Student: Which surface of the target does this binder cover? The target is the probable apo-citrate lyase phosphoribosyl-dephospho-CoA transferase of Streptococcus pyogenes serotype M5.

Its sequence is: MSKEAYFSGESIQLSDMLRAREERALRQLHLLKEYPEGSLLSVTMNIPGPIKTSPKLLEAFDIVIKAIQTALADDKICYQLRLLPTTGYEYYLITSLPSRDLKLKMIALETELPIGRLMDLDVLVLQNDLPHSISRTVLGGSPRQCFICSKEAKVCGRLRKHSVEEMQTAISKLLHSFFNKDNQSSSSDKTG

The starting minibinder, of 64 residues, is: MNKDDKEIVKTMKELGISKRMALYLLMQAREDPDIFYLYGGDPGPGQEYSEEELLEFIEEVYNQ

Tutor: It covers the target helix running from Leu14 to Gln28, a loop around Pro50, a strand at Leu130 and a positively charged stretch from Lys154 to Arg160. The structures are predicted, and every statement about binding comes from scoring their interfaces, not from measurement.

Student: What do M21Y and I35E do in the first round?

Tutor: Computed binding goes down sharply. Binder Met21 lies against target Glu22, Ala25 and Leu26, whereas tyrosine keeps only Leu26. Binder Glu35 gains salt bridges to target Arg21 and Arg24, but these may not repay the lost packing or the cost of burying a charge.

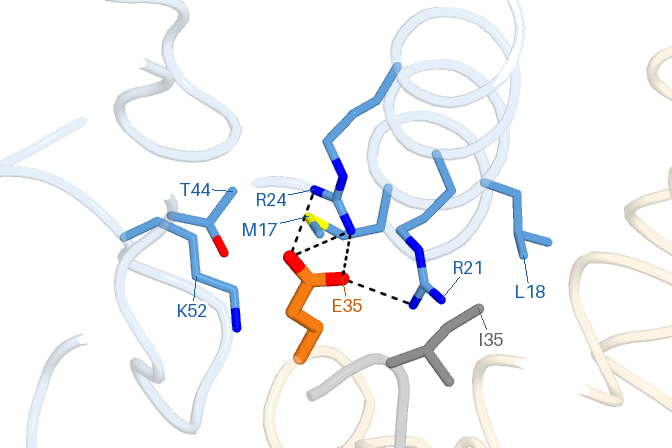
I35E is shown near target Met17, Arg21, Arg24 and Lys52, with the old side chain gray, the new one orange and target residues blue. Dashes in these pictures mark polar contacts in a single prediction; only those that persist from model to model count as bonds in the text.

Student: And D4K with Y24V, again on the starting design?

Tutor: That pair is expected to hurt. Binder Tyr24 touches target Ala25, Leu130 and Pro131 and hydrogen-bonds to the Pro131 backbone. Valine, shorter and without a hydroxyl, reaches only Leu130. Binder position 4 just grazes target Arg160 either way.

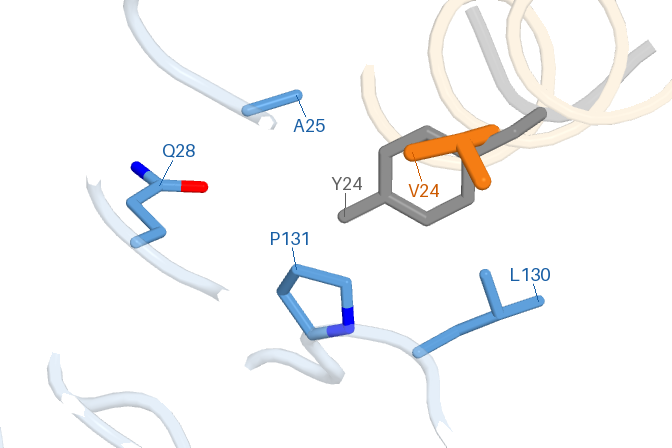
Y24V is shown with target Ala25, Leu130 and Pro131.

Student: What about F36Y and Y39L?

Tutor: Computed binding goes up, making this the best design so far. Binder Leu39 meets target Leu14 as tyrosine did, while binder Tyr36 loses most of phenylalanine's contact with target Arg160, so the local contacts don't explain the gain. Elsewhere, binder Asp4 gains a salt bridge to that arginine, which may contribute.

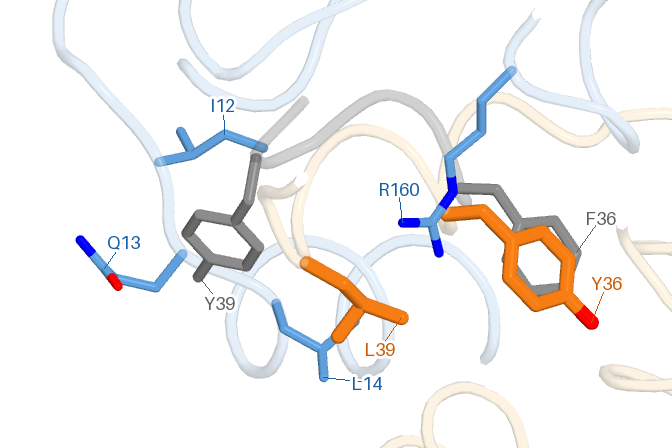
F36Y and Y39L appear with target Leu14 and Arg160.

Student: Keeping those, what happens with L38M and P45E?

Tutor: They are expected to help slightly, and both carry forward. Binder Leu38 contacts target Ile12, Met17 and Pro50; methionine adds Gln13, Leu14 and Gly49, perhaps because its flexible chain follows that surface. Binder position 45 stays at the margin, though neither mutation is tested alone.

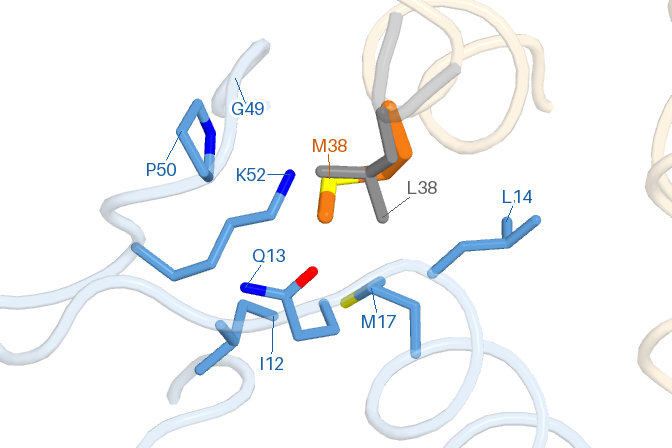
L38M sits among target Ile12, Gln13, Leu14, Met17, Gly49 and Pro50.

Student: Suppose D34E comes with the reversal M38L?

Tutor: Computed binding is essentially unchanged, so neither is adopted. Binder Glu34 trades a hydrogen bond to the backbone of target Ile47 for salt bridges with target Arg21 and Lys52, while the leucine gives up target Gln13 and Leu14. The effects may cancel, or both may be small.

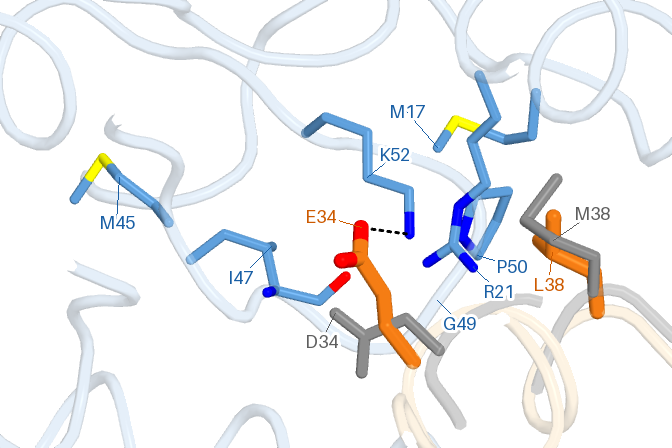
M38L and D34E are drawn with target Met17, Arg21, Ile47, Pro50 and Lys52.

Student: How do I17H and G41E fare?

Tutor: Computed binding goes up a little, and this becomes the best design so far. In a binder loop, Ile17 simply rests against target Glu22. Histidine keeps that contact and adds hydrogen bonds to Glu22 and the backbone of target Leu18, plausibly a better match for a polar spot. Binder Glu41 hardly reaches the target, but its share is unknown.

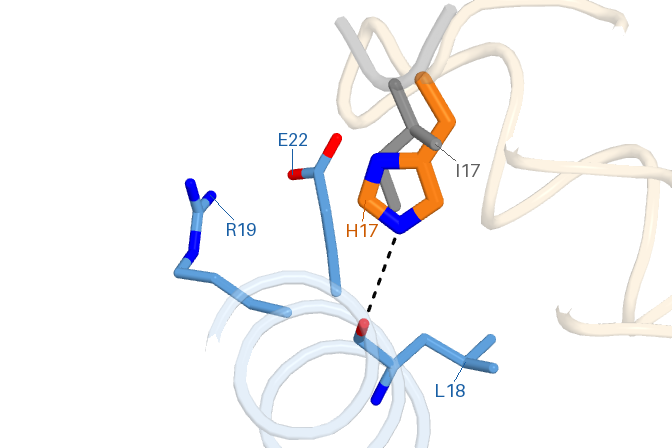
I17H is shown beside target Leu18, Arg19 and Glu22.

Student: What about Y24W and L25H in the binder's second helix?

Tutor: Together they are expected to hurt. Tryptophan lies against the target helix, abandoning tyrosine's contacts with target Leu130 and Pro131. Binder His25 adds hydrogen bonds to target Arg21 and Glu22, apparently too little to compensate.

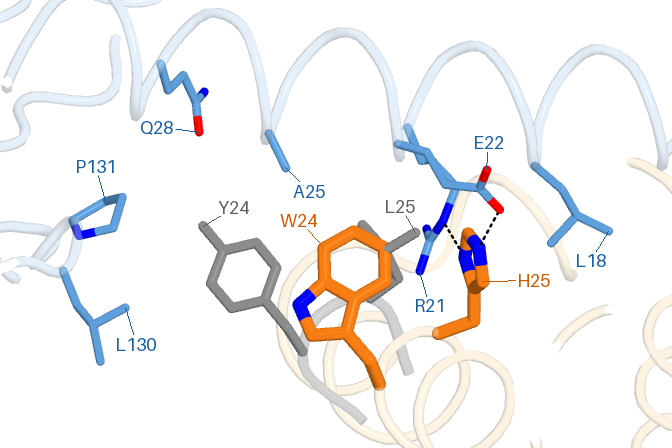
Y24W and L25H appear with target Arg21, Glu22, Ala25, Leu130 and Pro131.

Student: What does M12A do alone?

Tutor: Computed binding goes down. Met12, in the binder's first helix, covers target Leu18, which alanine scarcely reaches. As a single mutation, this suggests that nonpolar bulk here supports the interface.

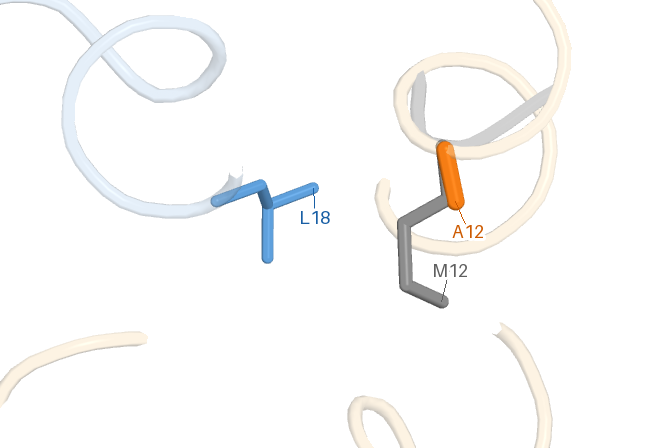
M12A is shown opposite target Leu18.

Student: And a round with D4Y and R20I?

Tutor: It is expected to hurt a great deal. Binder Asp4 loses its salt bridge to target Arg160. Replacing binder Arg20 removes a hydrogen bond to the backbone of target Asn128 and most contact with target Leu130. Either loss could matter.

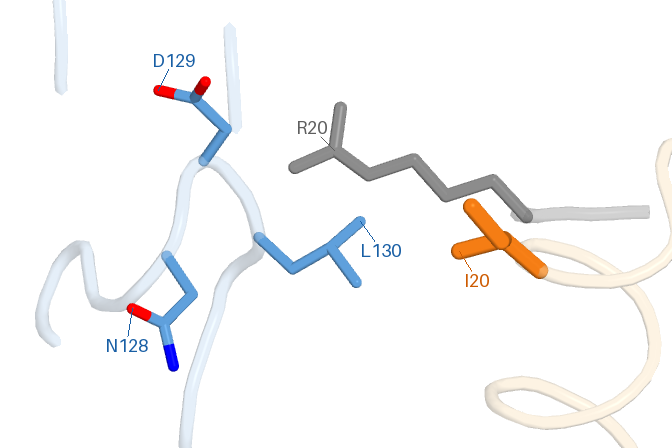
R20I is drawn with target Asn128, Asp129 and Leu130.

Student: What follows from L15S and M38H?

Tutor: Computed binding goes down steeply. Binder Leu15 nestles against target Ser15, Leu18 and Arg19, a surface that small, polar serine leaves mostly uncovered. Binder His38 misses target Gln13 and Gly49, and its polar ring may suit that largely nonpolar site poorly.

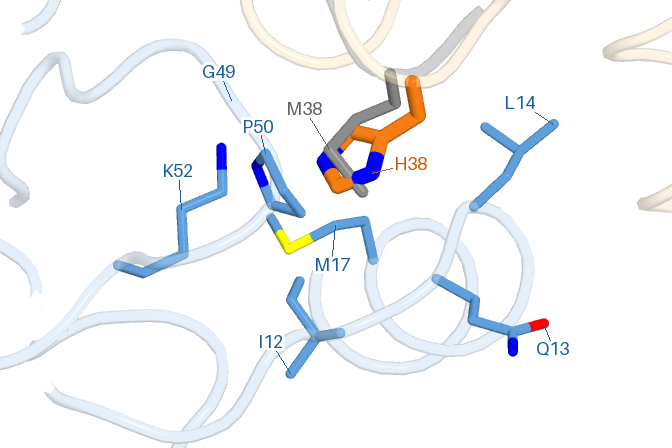
M38H sits among target Ile12, Gln13, Leu14, Met17, Gly49 and Pro50.

Student: How about T11H with E45Y?

Tutor: These are expected to hurt badly. Binder Thr11 fits against target Leu14, Ser15 and Leu18; histidine leaves them and hydrogen-bonds to target Glu22. Neighboring contacts change too, suggesting that the ring is too large for the original fit. Binder position 45 remains peripheral.

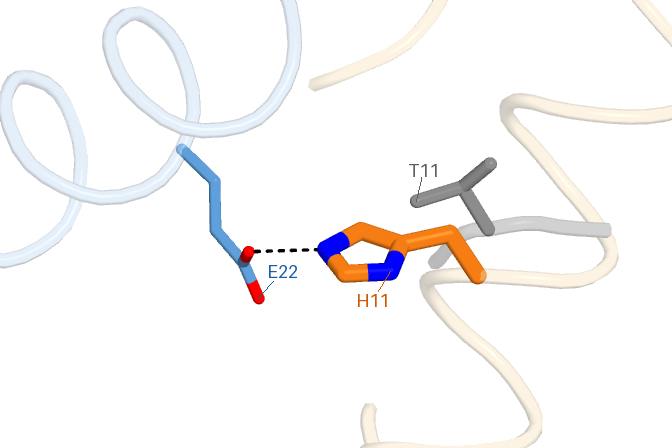
T11H is shown near target Glu22, with the old binder laid onto the new pose.

Student: What about M12I and I35Y?

Tutor: Computed binding goes far down, and the contacts don't really explain it. Binder position 12 still meets target Leu18, and position 35 still meets target Leu14, Met17 and Leu18. A branched isoleucine or bulky tyrosine might touch the same partners yet fit them less well.

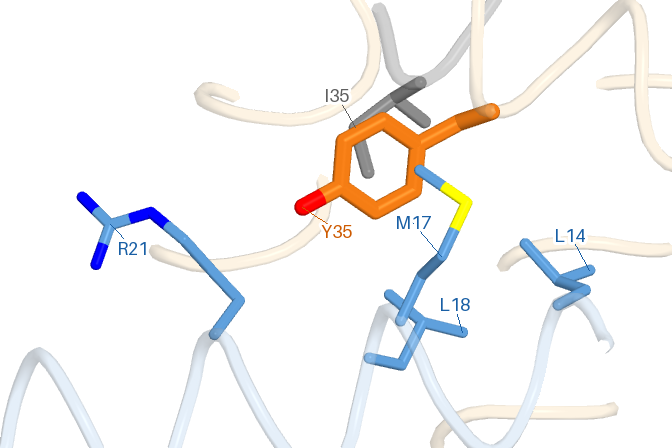
I35Y appears with target Leu14, Met17, Leu18 and Arg21.

Student: And H17M with G44E?

Tutor: They are expected to hurt. Methionine touches target Leu18 and Glu22 but cannot replace histidine's hydrogen bonds. The backbone hydrogen bond from binder Gly44 to target Leu159 also disappears, perhaps because the loop needs glycine's flexibility.

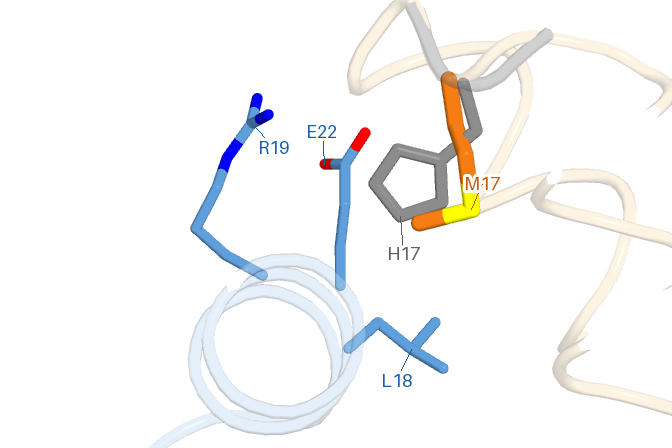
H17M is drawn beside target Leu18, Arg19 and Glu22.

Student: What happens with L15Y and G44Y?

Tutor: Computed binding goes down heavily, and the binder shifts on the target. Its Tyr15 finds no stable partner where leucine covered target Ser15, Leu18 and Arg19, and its Tyr44 lacks the backbone bond to target Leu159. Either ring may be too bulky for the original placement.

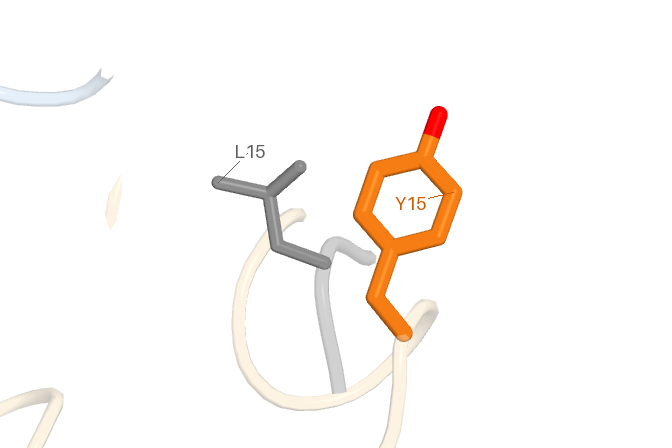
L15Y is shown with the old binder laid onto the new pose and no target residue close enough to draw.

Student: What does L25T do by itself?

Tutor: Computed binding holds about level, so the binder keeps Leu25. Threonine retains the contact with target Arg21 and drops that with Glu22, which suggests the latter contributes little.

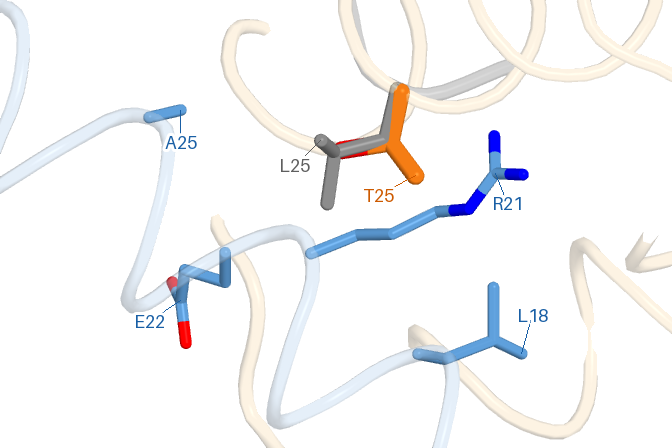
L25T appears with target Leu18, Arg21, Glu22 and Ala25.

Student: How do E31Q and E48Y compare?

Tutor: They are expected to hurt slightly. The binder's salt bridge to target Lys154 becomes a hydrogen bond, and the one to target Arg158 becomes a packing contact. The neutral replacements seem to recover only part of what the charges offer.

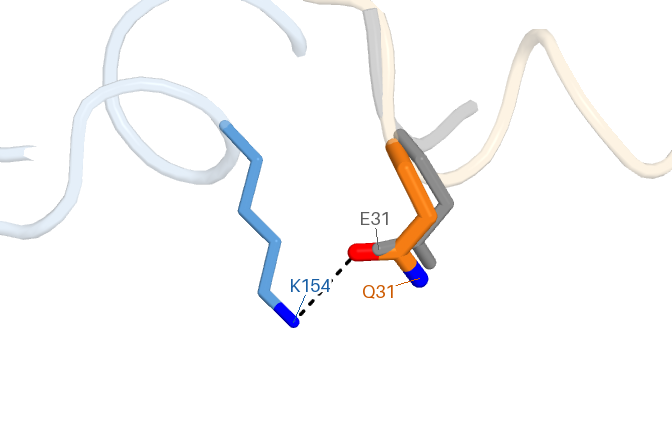
E31Q is shown beside target Lys154.

Student: And G40Y with P43W?

Tutor: Computed binding goes down a long way, with the binder repositioned. Its Gly40 and Pro43 lie by target Arg160; both new rings contact target Leu14, while binder Thr11 loses that leucine and binder Asp4 loses its salt bridge. The added bulk probably disturbs the wider fit.

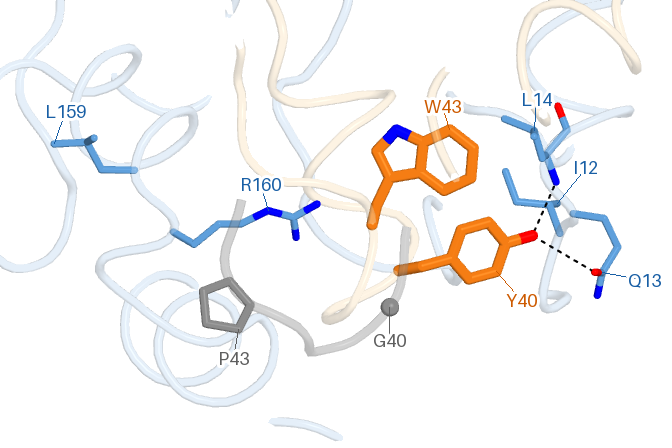
G40Y and P43W are drawn with target Gln13, Leu14, Leu159 and Arg160.

Student: What about P33G?

Tutor: It is expected to help slightly, and it is kept. Binder Pro33 rests on target Ala153, Lys154 and Gly157, whereas glycine only skims that region. Contacts don't account for the gain, though a freer backbone might let neighboring residues settle.

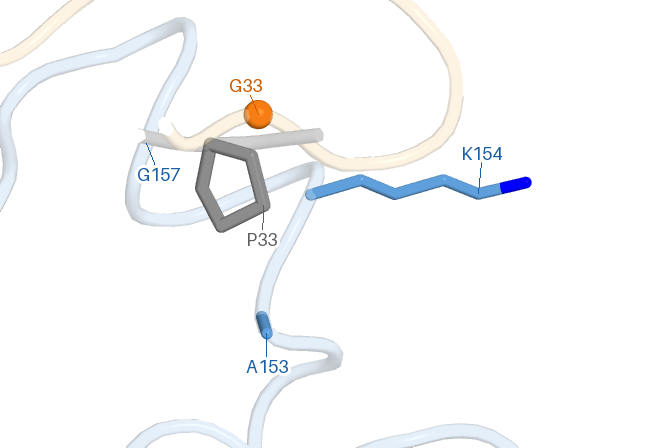
P33G is shown with target Ala153, Lys154 and Gly157.

Student: Which design ranks best overall?

Tutor: The one carrying I17H, P33G, F36Y, L38M, Y39L, G41E and P45E. Its computed binding is far above the start's, and its interface is predicted with confidence.

Its sequence is: MNKDDKEIVKTMKELGHSKRMALYLLMQAREDGDIYYMLGEDPGEGQEYSEEELLEFIEEVYNQ

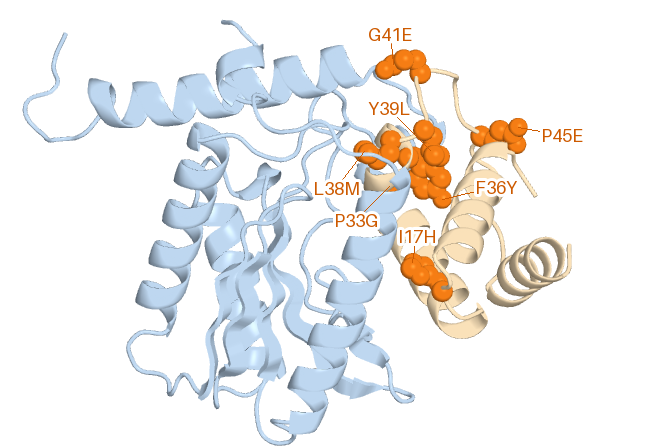
The whole final complex shows the target in pale blue and the binder in pale orange, with side chains that differ from the start as orange spheres.

Student: So what does this target want from a binder?

Tutor: The predictions favor a close, largely nonpolar fit around target Leu14, Met17 and Leu18. The binder supplies it with compact Thr11, aliphatic Leu15, Ile35 and Leu39, and flexible Met12 and Met38. Farther along, they favor binder His17 hydrogen-bonding to target Glu22, binder Met21 lying along the helix, and binder Arg20 and Tyr24 reaching the backbone around target Leu130.

They also favor acidic side chains facing the target's positive charges: binder Asp4, Glu31 and Glu48 pair with target Arg160, Lys154 and Arg158, respectively. Glycine appears to suit binder positions 33, 40 and 44, with the latter two bonding to the target through their backbones.

The designs with better predicted binding avoid shrinking binder positions 12 and 15, placing rings at 11, 15, 21, 35 or 38, replacing Tyr24, and crowding the loop from 40 to 44. Most of those mutations come in pairs, so these preferences are inferences, but together they favor preserving the overall fit over adding local contacts.